The target is cytochrome b pre-mRNA-processing protein 3 from Hyphomicrobiales.

Target sequence: MFQRLFARRRRNEAIAYSLYGTIVAQARQPAFYADFGVPDTLDGRFDMIVLHGFLLFYRLKTEDTDHRRIGQDVFDIFLKDMDRNLREMGVTDMGVPKKLKKMAEAFYGRVGAYDSALTAGDAAALRDALARNIFPDGDGDRAVPQLAAYVEAAARQAAEQPVDAILAGRIAFPELSSPEAT

Starting minibinder sequence: MTKEQTIDLVAIFITGFVSIIQKYNPGNYDDKKIEKLVLKEFGDFMNKYNFSKAQQQEVIKKVIEKLKQ

Backbone model:
Amino acid sequence: MFQRLFARRRRNEAIAYSLYGTIVAQARQPAFYADFGVPDTLDGRFDMIVLHGFLLFYRLKTEDTDHRRIGQDVFDIFLKDMDRNLREMGVTDMGVPKKLKKMAEAFYGRVGAYDSALTAGDAAALRDALARNIFPDGDGDRAVPQLAAYVEAAARQAAEQPVDAILAGRIAFPELSSPEAT
Amino acid sequence: MTKEQTIDLVAIFITGFVSIIQKYNPGNYDDKKIEKLVLKEFGDFMNKYNFSKAQQQEVIKKVIEKLKQ
């Protein structure tokens, strides 16, 4: 009888959707675009989802295989979401897999760069990765230090979160304050 | 990241992509077909990130395991 397996799969999916929903909700915070200066474009919005997805993987990387499985589930939801978005934009069935491959490769490269910088405590490498990935047109001089400080704070906060909370579908990110307040 | 963490991370991303390919091209995918697909689509990528041949085989093994779960 597969009823117990189906119930476990449904619960795991619900947990992953909750985590992904929080990632997207945080990535959409207007402060990133209005106050931090992240480009308010499809690429900028993609990059902010990737950044917050990275924070989940950063937290999970020291957990055992069973706990890290939730990272797979969240990534699968991310790709399904991208697949749907591309189709809604009119990308053909032949074009979607090529774009999703590029998105997966970009996700890995960004996660690797952010992880390497944070693990080494290399503030310059972190700023470099953010500038290269999020501000490719070179307009990040004022934004990158502020965004780097946010990422450092978010990584510290993620490292402190109990795995039990994540397995219940909860991940927390730093609250954004308006830089206009002084 | 450790080598194990890096291999698992790449396997996560590749598994997600292979699942999408299977959605667009339904059929039976044995282990050999999955290996061929992964090397075709991500062999150059794994070379770019300095994965050894042994590490690429470990990635493929994990992808096959994840697809069977």

All structures described here, and every gain, loss or lack of change, were computed rather than measured.

The first design carried T6→Q, in the binder's first helix, and was predicted to boost binding. Threonine and glutamine both only grazed the target's Y108, so the contacts did not explain the gain. Glutamine generally suits a helix better than β-branched threonine does, which may have contributed. This design became the reference, the best so far and the basis for further edits.

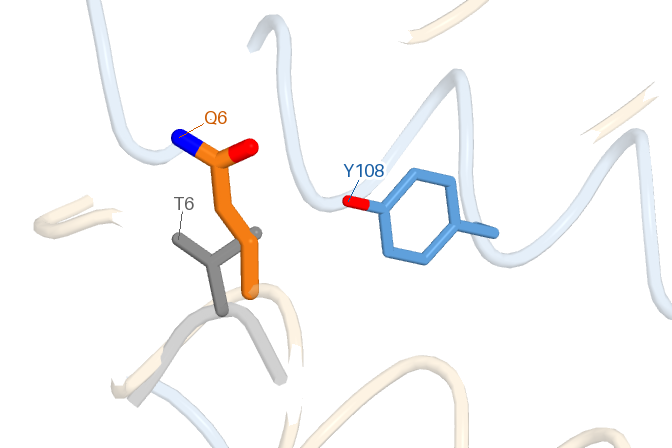
T6→Q beside target Y108, with the old side chain in gray, the new one in orange and the target in blue. Throughout, dashed lines are the polar contacts of just the one model drawn; the text counts only contacts that most of the models share.

With L9→R, also in helix 1, predicted affinity stayed about level. Leucine had rested against target F57, Y108 and V111. Arginine gave up F57 but formed a salt bridge with target D115, while the backbone of binder M1 lost its hydrogen bond to that aspartate. The gains and losses may have cancelled, and the reference kept leucine.

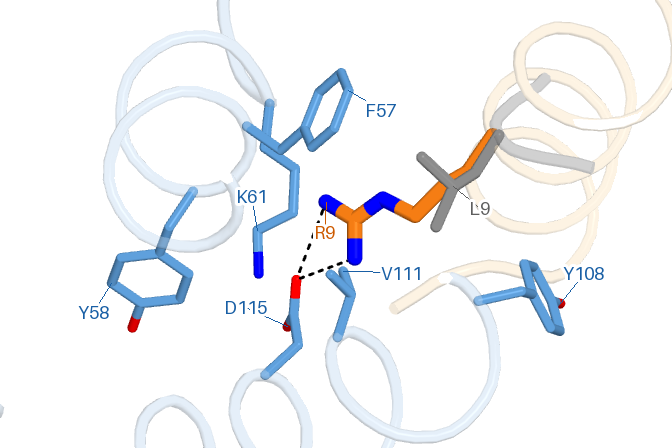
L9→R among target F57, Y58, K61, Y108, V111 and D115.

In helix 2, Y49→H was predicted to be harmless. The smaller histidine ring met target Y108 as tyrosine had, and binder F51 also came into contact with it. Either ring appeared adequate, and the edit was not carried forward.

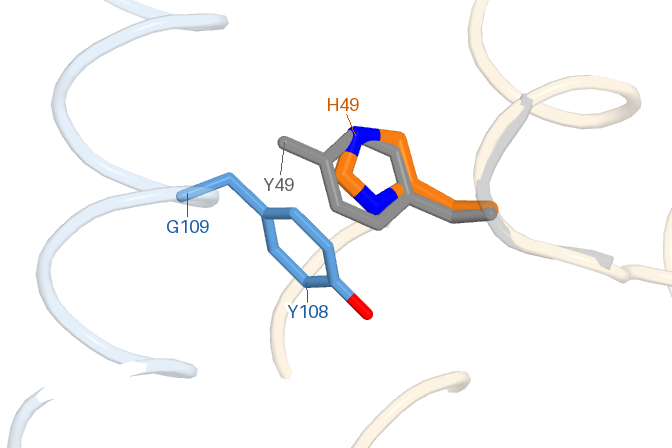
Y49→H near target Y108 and G109.

Y24→S, in helix 1, was predicted to be tolerated. Tyrosine had hydrogen-bonded to target D83 and R87 and touched D93, V96 and P97. Serine scarcely reached R87, and binder K23 lost its salt bridge to D83. The contacts did not explain why so much could go at so little cost. The reference retained tyrosine.

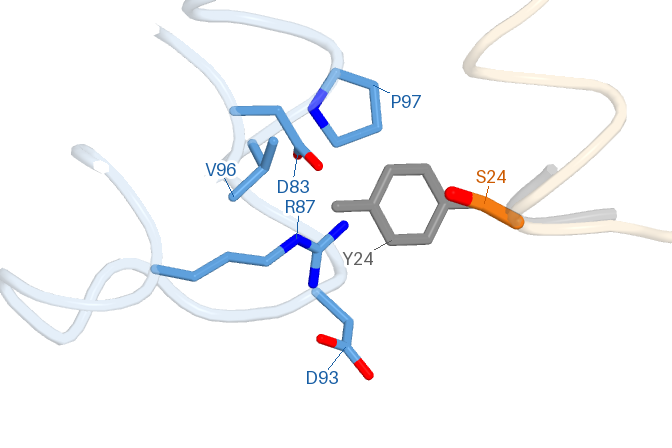
Y24→S with target D83, R87, D93, V96 and P97.

Adding a hydroxyl in helix 1 through F17→Y made little difference to predicted affinity. Both rings lay against target P97 and K101, suggesting that the shared aromatic surface was what mattered. The reference was unchanged.

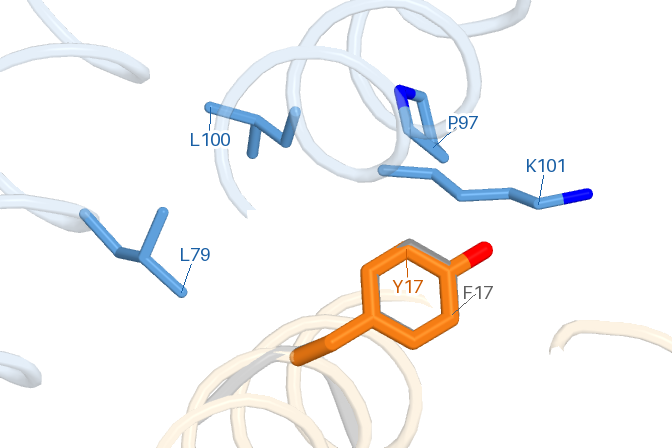
F17→Y alongside target L79, P97, L100 and K101.

The next design, Q6→I, was predicted to diminish binding sharply. Isoleucine settled against target Y108, which glutamine had only brushed, so closer contact did not mean a better design. A hydrophobic, β-branched side chain may have been a poor match for this part of helix 1. Glutamine stayed.

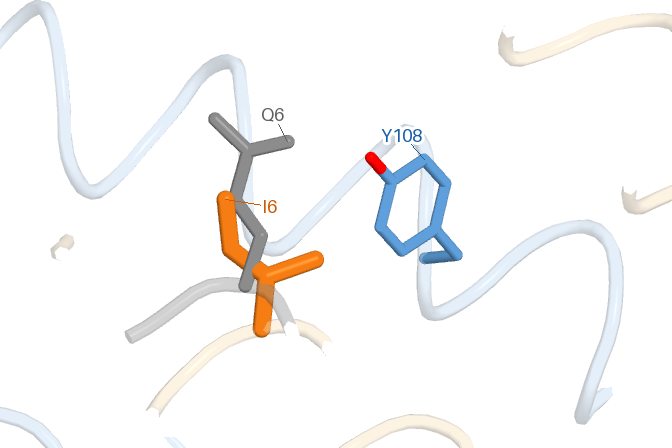
Q6→I next to target Y108.

E41→V, in helix 2, was predicted to be harmful. Glutamate had held target K101 through a salt bridge and a hydrogen bond from its own backbone. Valine still touched the lysine but made neither interaction. Removing the negative partner of that positive charge probably accounted for the decline, and the edit was dropped.

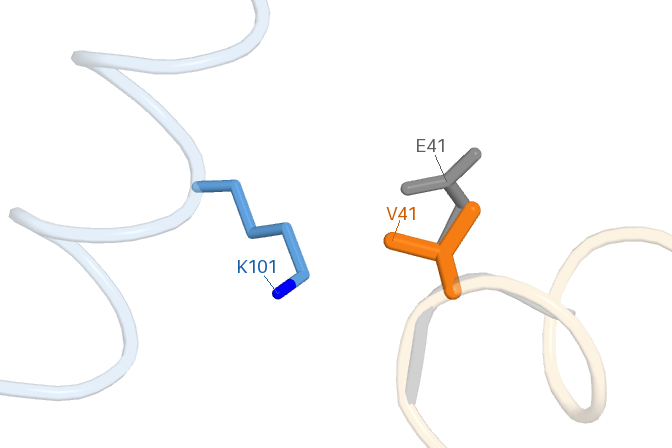
E41→V facing target K101.

With Q6→V, predicted affinity decreased steeply. Valine, like glutamine, made only glancing contact with target Y108, leaving no explanation at the interface. However, threonine, isoleucine and valine all branch at the β-carbon, and all ranked below glutamine, the nonpolar pair by a wide margin. This pattern suggested a preference for a polar, helix-friendly residue, which the reference kept.

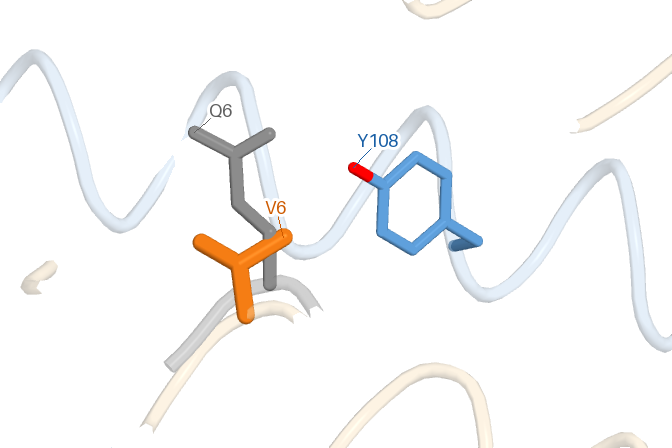
Q6→V beside target Y108.

I12→Y, midway along helix 1, was predicted to be severely damaging. Isoleucine had fitted against target Q72 and F75. Tyrosine preserved the Q72 contacts but lost F75, instead touching target G71 and hydrogen-bonding to the backbone of R68. Binder F13 also lost contact with target F57. The long ring was probably too bulky for this hydrophobic spot, and the design was set aside.

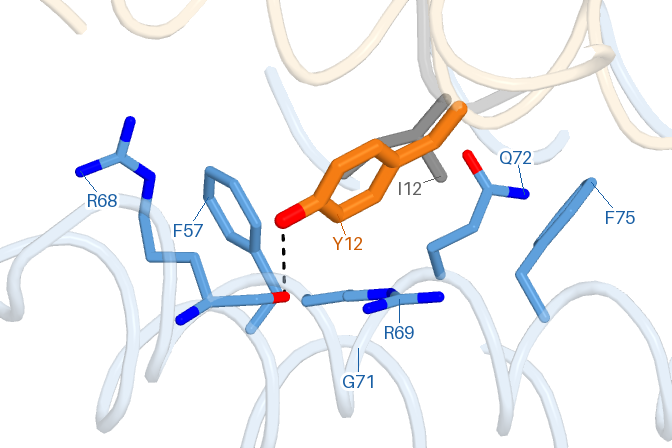
I12→Y among target F57, R68, R69, G71, Q72 and F75.

In helix 3, K66→Y was predicted to diminish binding. Tyrosine leaned on target Q72, which lysine had hardly reached, but binder F13 again parted from target F57. The added ring may have disturbed the seating of helix 1, or lysine's charge and flexibility may have suited this position better. The reference kept lysine.

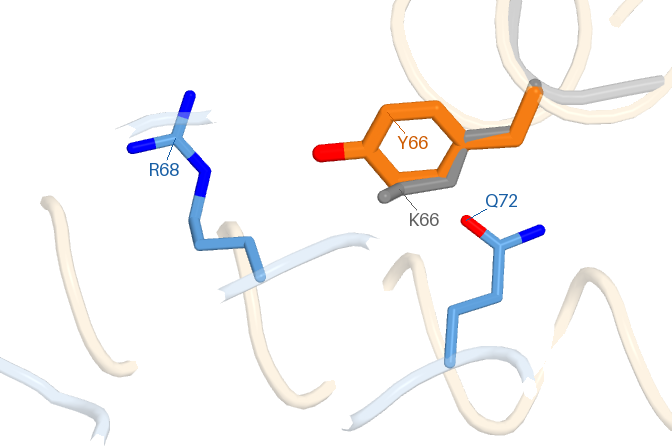
K66→Y near target R68 and Q72.

Trimming a helix 1 side chain with I21→V was predicted to be harmless. Isoleucine had touched target P97, whereas valine made no consistent contact. That interaction seemed dispensable, perhaps because other binder residues also covered the proline. The edit was not retained.

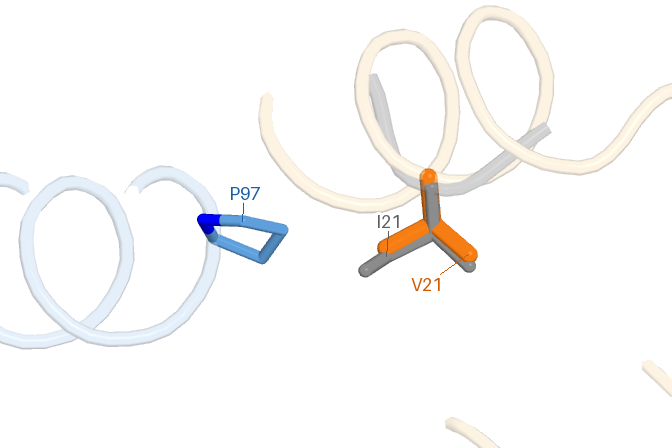
I21→V opposite target P97.

Predicted affinity decreased with F45→G, in helix 2. Phenylalanine had lain across target E105 and Y108, and glycine had no side chain to take its place. Glycine also tends to destabilize helices, so both the missing surface and a looser helix could have contributed. Phenylalanine remained in the reference.

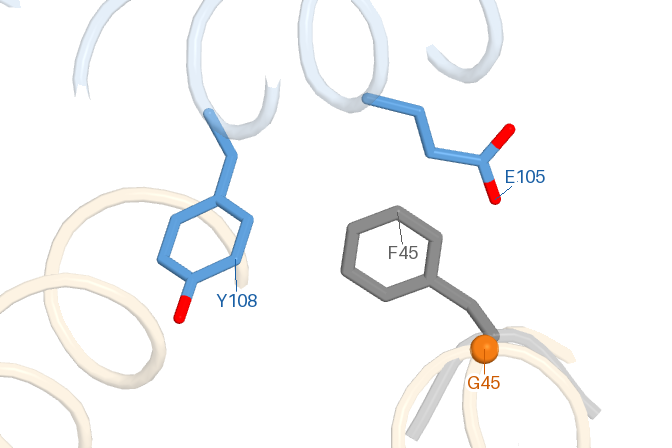
F45→G with target E105 and Y108.

L9→S was predicted to be tolerated. Serine kept leucine's contact with target Y108 but lost F57 and V111. Elsewhere, binder F51 reached Y108 and binder Y24 lost target V96. Together with the arginine design, this suggested that position 9 accepted very different sizes and polarities despite its hydrophobic neighbors. The reference stood.

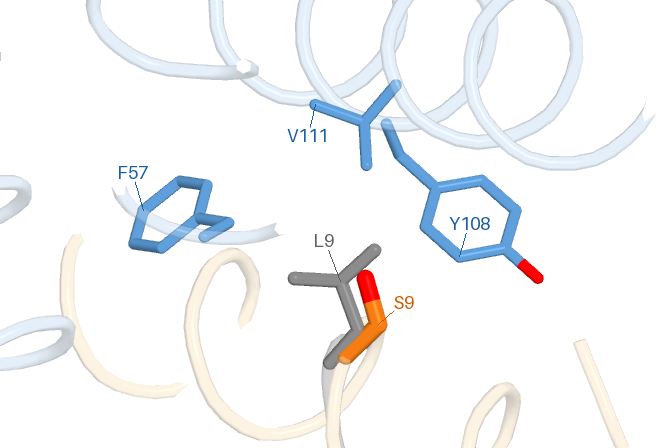
L9→S near target F57, Y108 and V111.

One residue along, V10→M was predicted to be advantageous. Both side chains contacted target Y108, but with methionine present, the backbone of binder Q6 gained a hydrogen bond to that tyrosine. Flexible, unbranched methionine may have accommodated the ring better, and it also favors helices more than valine does. This design, carrying T6→Q/V10→M, became the reference.

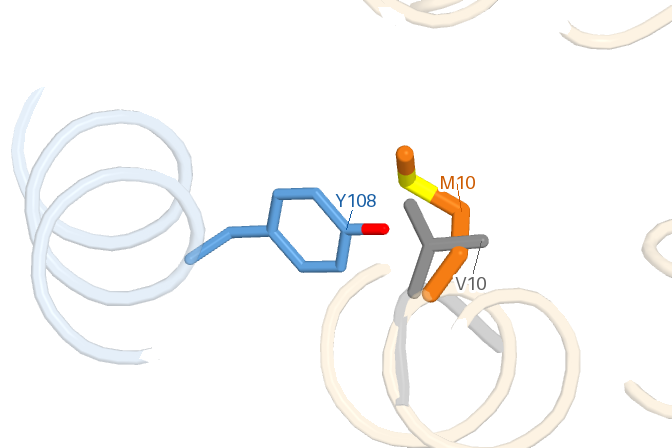
V10→M against target Y108.

Enlarging a helix 2 ring through Y49→W left predicted affinity essentially unchanged. Tryptophan maintained the contact with target Y108 and extended to G109, while binder F13 picked up target A104. Histidine, tyrosine and tryptophan thus seemed roughly interchangeable here, and tyrosine stayed.

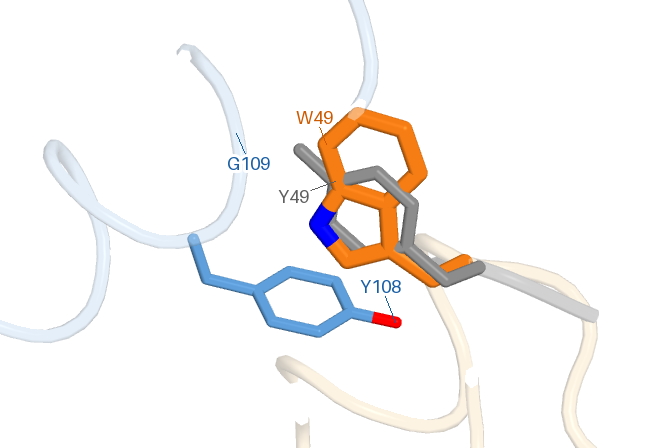
Y49→W beside target Y108 and G109.

D8→I, in helix 1, was predicted to be neutral. Aspartate's salt bridge with target R68 gave way to nonpolar contact with the same arginine. Exposed charge pairs often contribute little because water competes for them, which may have applied here, although the contacts alone did not show why binder E41 had been more sensitive. The edit was not adopted.

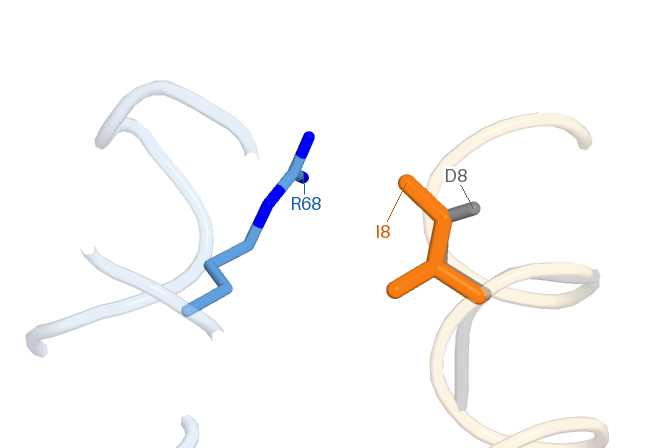
D8→I facing target R68.

F13→V, in the middle of helix 1, was predicted to be helpful. Phenylalanine had contacted target F57, F75, F107 and Y108, of which valine kept only F75 and Y108. Near the start of the helix, binder Q5 let go of target K61, and binder Q6 lost its backbone hydrogen bond to Y108. Farther along, however, binder F17, I20 and Y24 gained contacts with target L100, K80 and D83, respectively. The smaller side chain may have allowed that end of the helix to settle closer. This design became the reference.

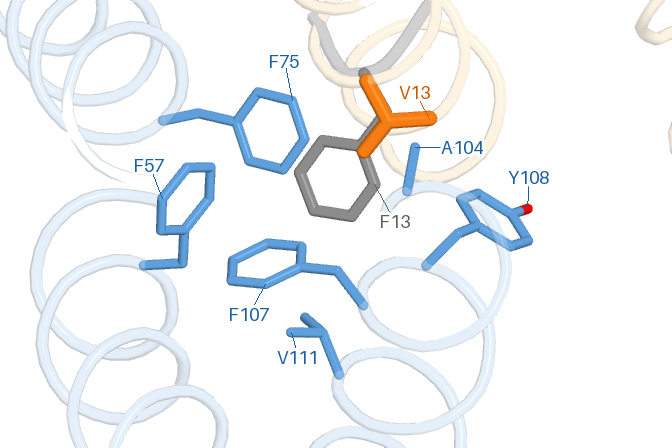
F13→V among target F57, F75, A104, F107, Y108 and V111.

The best design overall was therefore T6→Q/V10→M/F13→V, which was predicted to bind far better than the starting minibinder.

Final sequence: MTKEQQIDLMAIVITGFVSIIQKYNPGNYDDKKIEKLVLKEFGDFMNKYNFSKAQQQEVIKKVIEKLKQ

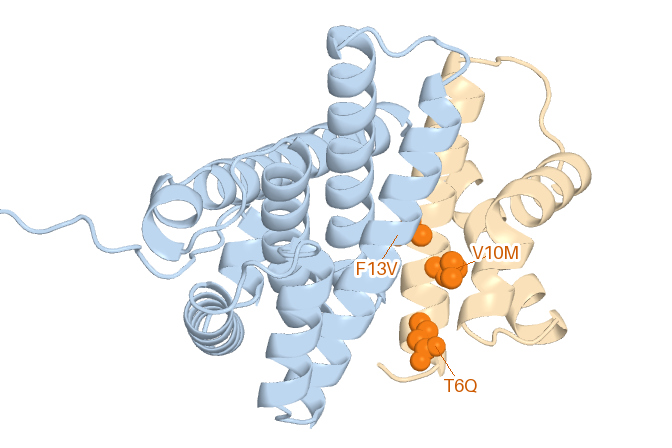
The final complex, with the target in pale blue, the binder in pale orange and the side chains from T6→Q/V10→M/F13→V as orange spheres.

Taken together, the predictions favored a binder that laid moderately sized hydrophobic side chains from helix 1 against target F57, F75 and Y108. That meant flexible methionine at binder position 10, isoleucine at 12 and compact valine at 13, with polar, unbranched glutamine at position 6 on the rim. Binder F17 and I20 extended this surface toward target L100, although neither was tested with a smaller residue. From helix 2, the predictions favored an acidic side chain at 41 to pair with target K101, and a large hydrophobic one at 45 to cover target E105 and Y108.

Binder positions 8, 9, 21 and 24 tolerated the replacements tried, and 17 and 49 accepted other aromatic rings. The predictions disfavored β-branched residues at 6, especially nonpolar ones, as well as bulky tyrosine at 12 or 66, valine in place of the acid at 41, and glycine at 45. Across these designs, added contact alone was a poor guide to predicted affinity, and a side chain's fit to both its own helix and the target appeared to matter more.